# A nanobody against an ABM domain, mutant by mutant

Our target today is an ABM domain-containing protein from the Terrabacteria group, and the sequence may represent just one domain of it. The site we will be looking at combines a helical stretch, running from Y57 to E77, with a neighbouring loop and strand that carry V83, F85 and N87.

The target sequence: MKFIQVMEFKSTIEEAQKGLEEYIEVAGSKTTARVVTICVDRDDPETIIQIIEFDSYESAMQNNELDETQESSSEHEENVGSVTFRNLDVAGVYEL

The starting nanobody: EVQLVESGGGLVQAGGSLRLSCVASGITLGKSLAAWYRQPPGNERDWVATIGEGRPNYADSVKGRFTVSRDNAKNTLYLQMNSLEPEDTATYYCWDQFYRIWGQGTLVTVSS

Folding the sequences together gives this model.
Amino acid sequence: MKFIQVMEFKSTIEEAQKGLEEYIEVAGSKTTARVVTICVDRDDPETIIQIIEFDSYESAMQNNELDETQESSSEHEENVGSVTFRNLDVAGVYEL
Amino acid sequence: EVQLVESGGGLVQAGGSLRLSCVASGITLGKSLAAWYRQPPGNERDWVATIGEGRPNYADSVKGRFTVSRDNAKNTLYLQMNSLEPEDTATYYCWDQFYRIWGQGTLVTVSS
């Protein structure tokens, strides 16, 4: 079953994108993340939402142990601090 | 300050049981997911079990043998390991999603 992790935190979109792009560069094919959608709240421009898709819950949990993920998490925590997480099973996908 | 400390590891015969503990200091467990991972000698760290607000989740290799639980009063995460096999030999780590921190690990050795 596909799995989605949502991260919400305070930052600028420019800094959030820079951090994500650095992670993608260093993690490369090692990451189990498949798609990352990064958003800024239209009504609250300092609120960033990252939506991360994984093939399964287990693959998402395994991604946490990667050295590249641990380094990225440490740097992110230093820069932005608190992150709210949502851990979501994908019940369905609908194209209209 | 903020840390997770595992204990309860040791040497055990195959078929035996152990209970691991992870005590949190400076933080409160339960704001998001907490998990156990293990690192067999010479290998990568593998996910073992996760507990949050819902049902626990387990890696296939430990289902039915391991039980993860949490005691809010003691701010402690537990892993009950039964029917241990030599393949369970590893350093066991706890991890907290909200604070994005790892413990230092506790060694479990399962002898045949």

Residues are numbered sequentially along each chain, without an antibody numbering scheme. Every structure and outcome here is a model's prediction, plausible but never checked by experiment.

At the start, the binder's framework residues Y37 and W47 lay against the target around M61, while its CDR3 reached toward F85. A script chose the replacements, and each mutant was built on and compared with the best design so far, which I'll call the baseline.

## CDR2 and the helix around target Y57

Let's begin with T50Q and N57R, which on a quick pass seemed to hurt predicted binding badly. Both original CDR2 residues had packed on target Y57, and the mutant could not be placed on the target with confidence. Longer side chains may have crowded that ring, though either replacement could have been responsible.

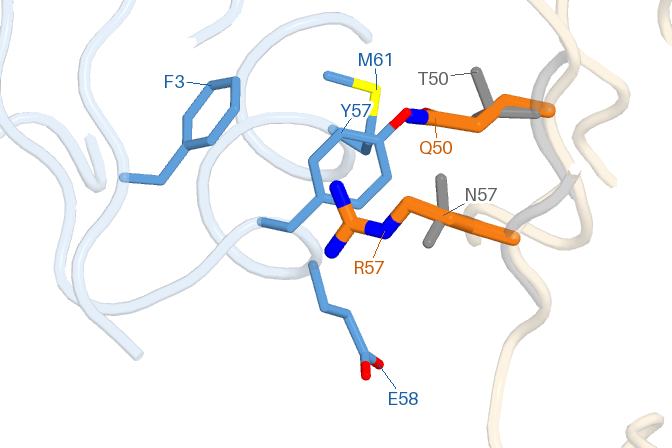
T50Q and N57R near target Y57, E58 and M61, with the mutant laid onto the earlier pose, old side chains in gray, new ones in orange and target residues in blue. Only one of the repeated predictions is pictured each time, with dashes for its possible hydrogen bonds; only those that persist from model to model count as bonds in the text.

The next mutant, T50W with R100L, gave a large loss in predicted affinity. Again no reliable pose emerged. In the baseline, the binder's R100 in CDR3 had packed on target S73, E77, V83 and F85, and hydrogen-bonded to H76 and the backbone of G81. A leucine side chain cannot make such bonds, and tryptophan added much bulk at position 50, so both were suspects.

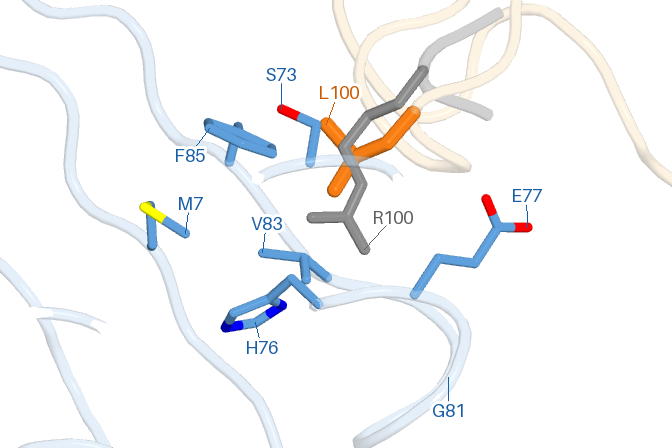
R100L among target S73, H76, E77, G81, V83 and F85.

## The strand around target N87 and its neighbours

As a result of G52E and F98Q, predicted affinity increased. The binder's glycine had made no steady contact, whereas the glutamate packed on target N87 and hydrogen-bonded to it, a natural pairing of carboxylate and amide. Position 98 only grazed target V83 and F85, before and after. Nearby, binder T50 gained a hydrogen bond to target Y57, while binder R45 lost its contacts. The bond to N87 was an attractive explanation, but the replacements came together, and both went into the new baseline.

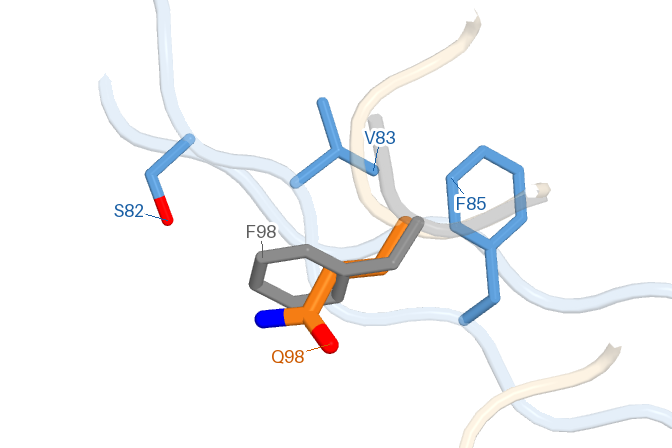
F98Q beside target S82, V83 and F85.

For E52D with R100K, the computed verdict was much worse binding. Both replacements conserved charge, and the shorter aspartate still bonded to target N87, though it no longer packed there. Lysine formed a salt bridge with target E77 and touched S73 and F85, but lacked arginine's hydrogen bonds to H76 and G81. Keeping the charges was evidently insufficient, perhaps because reach and bonding geometry mattered too.

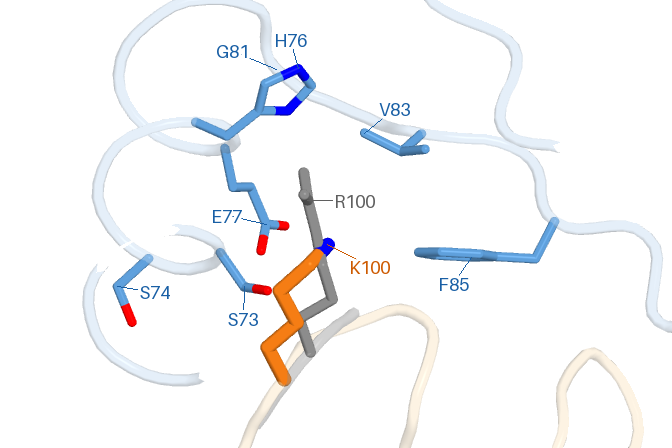
R100K with target S73, H76, E77, G81 and F85.

With L33Y and E52Q, interaction with the target was predicted to be strongly disfavoured. The binder's L33, in CDR1, had packed on target Y57 and M61, and its E52 had bonded to N87. The mutant had no trustworthy pose, so I can only suggest that the larger ring fitted poorly or that the neutral amide was a poorer partner for N87.

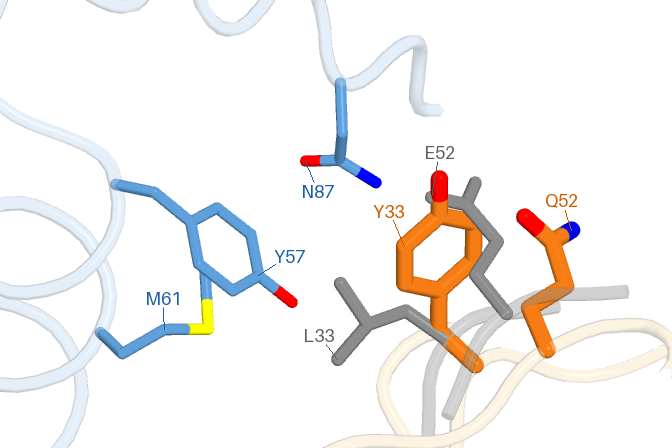
L33Y and E52Q near target Y57, M61 and N87.

## The base of CDR3 and target N64

A first look at W95N suggested severe harm to predicted binding. Here we had a replacement on its own. The binder's tryptophan had packed on target N64, and with asparagine the model found no convincing pose. The broad indole probably supplied a surface, and perhaps support for CDR3, that a small amide could not.

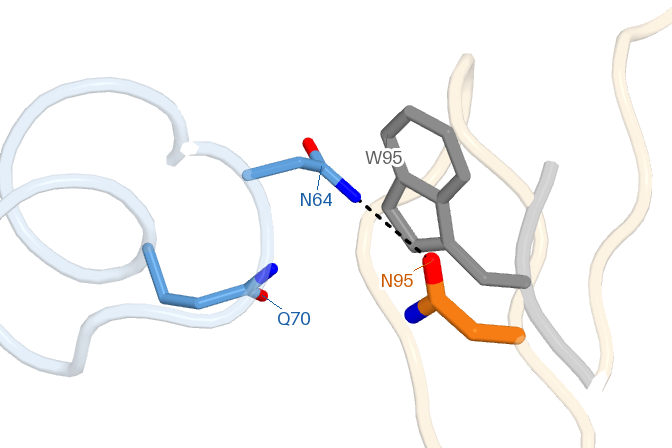
W95N near target N64 and Q70.

The mutant with W95Y and Q98L showed a steep drop in predicted affinity. Tyrosine kept the packing on target N64 and even added a hydrogen bond, while leucine, like the glutamine before it, only brushed target V83. Binder L33 and E52 lost packing on target Y57 and N87, respectively. We can't divide the blame, but notice that an extra hydrogen bond did not guarantee a better design.

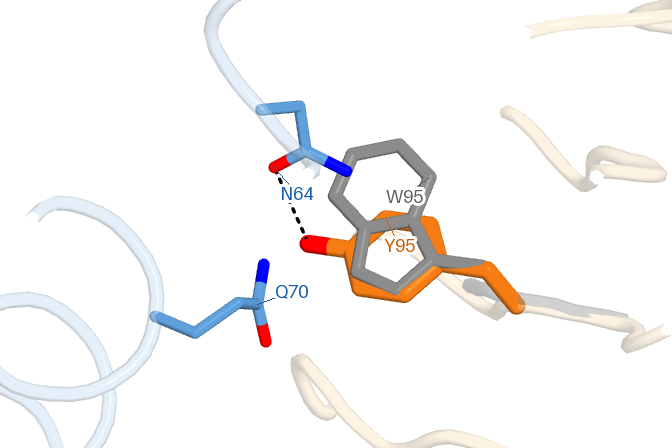
W95Y near target N64 and Q70.

## The flanks: target D89 and E77

Following T50F and R55H in CDR2, predicted affinity fell sharply. Phenylalanine still packed on target Y57 and M61, but had no hydroxyl to keep threonine's hydrogen bond to Y57. The binder's R55 had formed a salt bridge with target D89, whereas histidine, shorter and mostly neutral, made no steady contact. Either polar loss could have been costly.

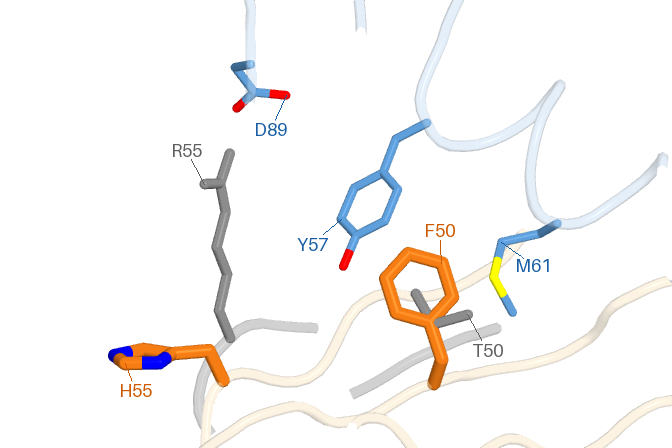
T50F and R55H with target Y57, M61 and D89.

The verdict on Y99W with R100Y was that modelled binding worsened. Tryptophan packed on target E77, which the binder's Y99 had scarcely reached. The new tyrosine at 100 lay against target T69, S73 and F85, without the bonds to H76 and G81. Added aromatic packing apparently did not make up for those, and the baseline stayed.

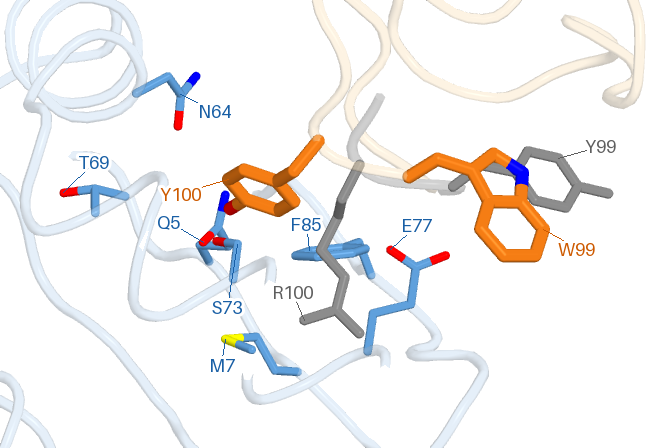
R100Y and Y99W with target T69, S73, E77 and F85.

## CDR1, behind the contact surface

In the mutant carrying T28D and S32V, the interaction was predicted to be favoured. Neither CDR1 position touched the target steadily, before or after. Elsewhere, binder Y37 gained packing on target N64 and binder Q98 on target S82, while some packing on target Y57, E77 and N87 was lost. The contacts offered no clear explanation, although a shift in loop shape was possible. Both replacements joined the baseline.

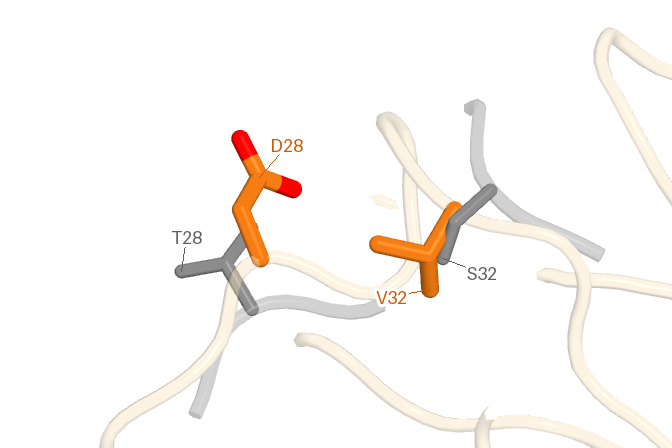
T28D and S32V, with no target residue close enough to draw.

On a quick reading, A34M seemed to help predicted binding. Neither alanine nor methionine made steady target contact, but binder Y99 now packed on target G81. The larger hydrophobic side chain may have filled space within the nanobody and adjusted its loops. That mechanism was a guess, but the gain belonged to this replacement alone, and it was carried forward.

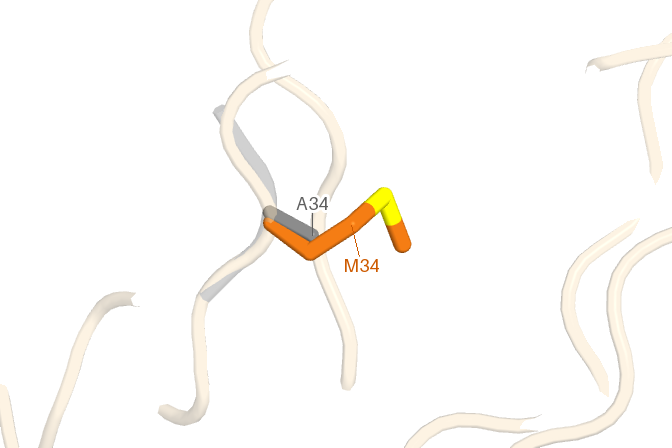
A34M, with no target residue near enough to be shown.

## CDR3 along the target's loop and strand

Combining E52H with Q97M brought a large predicted affinity loss. The binder's E52 and Q97 had both hydrogen-bonded to target N87, with Q97 also packing on F85. The mutant yielded no dependable pose. Methionine lacks glutamine's amide and histidine differs from glutamate in shape and charge, so N87 may have been left without a suitable partner.

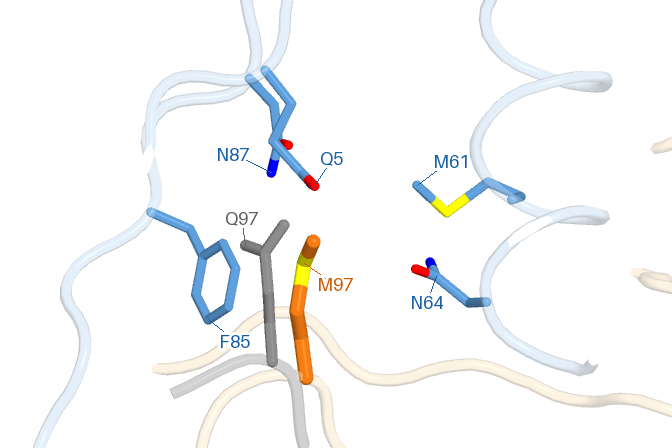
Q97M near target M61, N64, F85 and N87.

As a consequence of N57H and Q98R, computed affinity decreased greatly. Histidine still packed on target Y57 but lost the hydrogen bond that asparagine had by then formed. Arginine preserved both the packing on target S82 and the backbone-to-backbone bond with V83. The framework also shifted, with binder Y37 losing its packing on target N64 and binder W47 its backbone bond to E65. The local contacts pointed toward position 57, without clearing the added charge at 98.

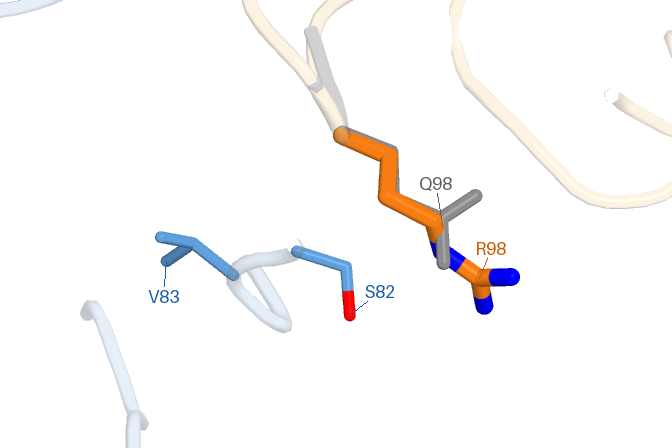
Q98R beside target S82 and V83.

For R100I alone, the predicted verdict was far weaker binding. The binder's arginine had packed on target S73, H76, V83 and F85 while bonding to H76 and the G81 backbone. Isoleucine kept only the packing on S73, and the same framework contacts with target N64 and E65 disappeared. A short, branched hydrocarbon seemed unable to span this site or satisfy its polar groups.

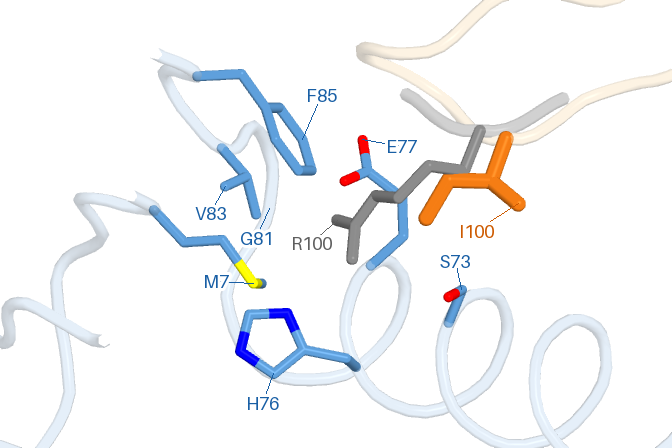
R100I among target S73, H76, G81, V83 and F85.

## Target N64 and the cleft beside H76

Under W95Q, the modelled interaction was heavily disfavoured. Tryptophan's packing on target N64 gave way to a mutant that could not be docked confidently. Glutamine is longer than asparagine, yet fared similarly. Since the tyrosine mutant had at least held a pose, a ring here probably helped to seat the binder.

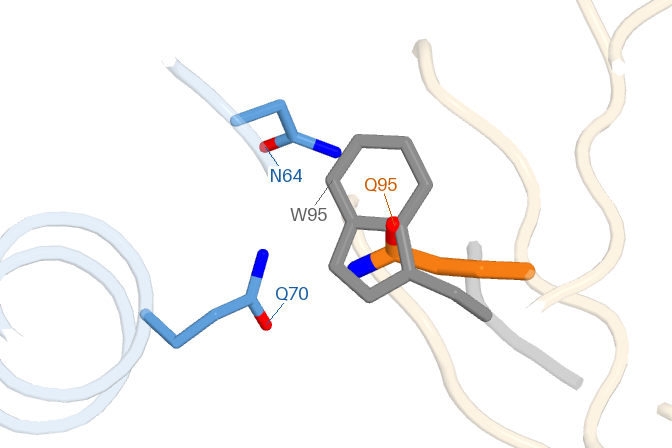
W95Q near target N64 and Q70.

A quick pass on R100A indicated a large setback for predicted binding. Alanine hardly reached target S73, and the rest of arginine's contacts vanished. Binder W102 gained a hydrogen bond to target Q70, but the framework again loosened at target N64 and E65. With so small a replacement, crowding was an unlikely cause, which suggested that arginine itself had been contributing.

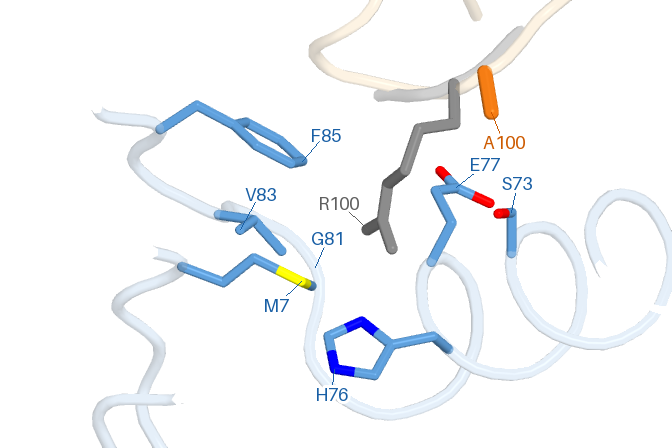
R100A among target S73, H76, G81, V83 and F85.

## Target M61 and the G81 loop

The mutant with T50S and Y99N registered a loss in predicted affinity. Serine kept the hydrogen bond to target Y57 but, lacking threonine's methyl group, no longer packed on M61. Asparagine gave up tyrosine's packing on target G81 and S82, and only skimmed E77. Binder N57 also lost its bond to target Y57. Both smaller side chains covered less of the target, a plausible reason for the decline.

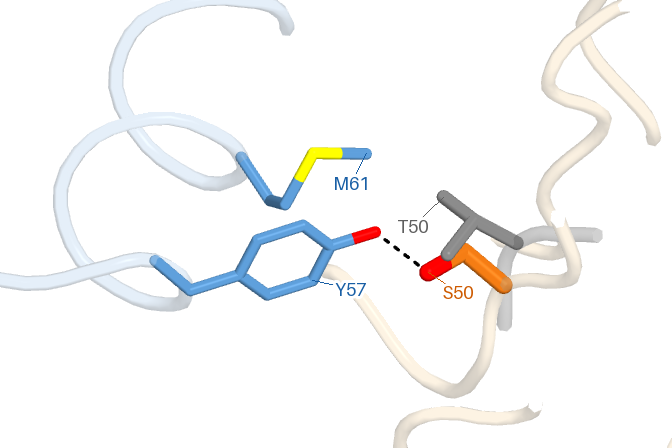
T50S beside target Y57 and M61.

## What this target wants from a binder

The best design overall was the baseline reached with A34M, which carried T28D, S32V, A34M, G52E and F98Q. Its predicted binding was far better than that of the starting nanobody, and its interface was modelled with confidence.

The final sequence: EVQLVESGGGLVQAGGSLRLSCVASGIDLGKVLMAWYRQPPGNERDWVATIEEGRPNYADSVKGRFTVSRDNAKNTLYLQMNSLEPEDTATYYCWDQQYRIWGQGTLVTVSS

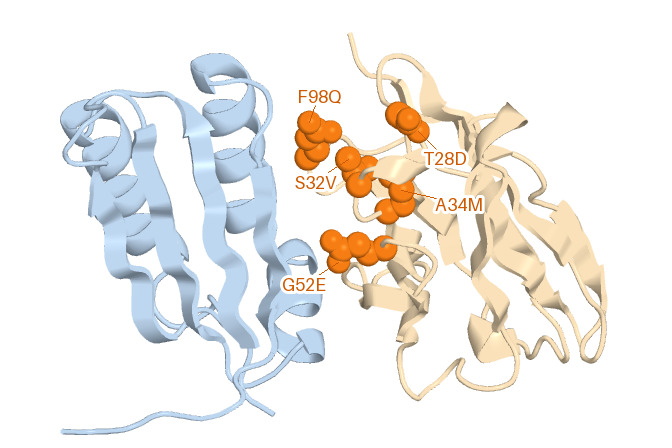
The whole final complex, with the target in pale blue, the binder in pale orange and the side chains that differ from the start as orange spheres.

So what did the predictions favor? The clearest evidence, from single replacements, supported a large aromatic, W95, against target N64, and an arginine, R100, long enough to pack on target V83 and F85 while bonding to H76 and G81. Methionine at binder position 34 also helped, apparently from behind the interface.

Paired replacements gave softer support to the rest. The predictions favored small polar residues, binder T50 and N57, at target Y57, and hydrogen-bonding partners, binder E52 and Q97, at target N87. They also leaned toward binder R55 near target D89, and binder Q98 and Y99 along the G81 to V83 loop. The framework's aromatic Y37 and W47 covered target M61 throughout the baselines, but were never varied.

The things to avoid, by these predictions, were added bulk at binder position 50, amides in place of W95, and any of the tested substitutes for R100, even in a mutant that kept its charge.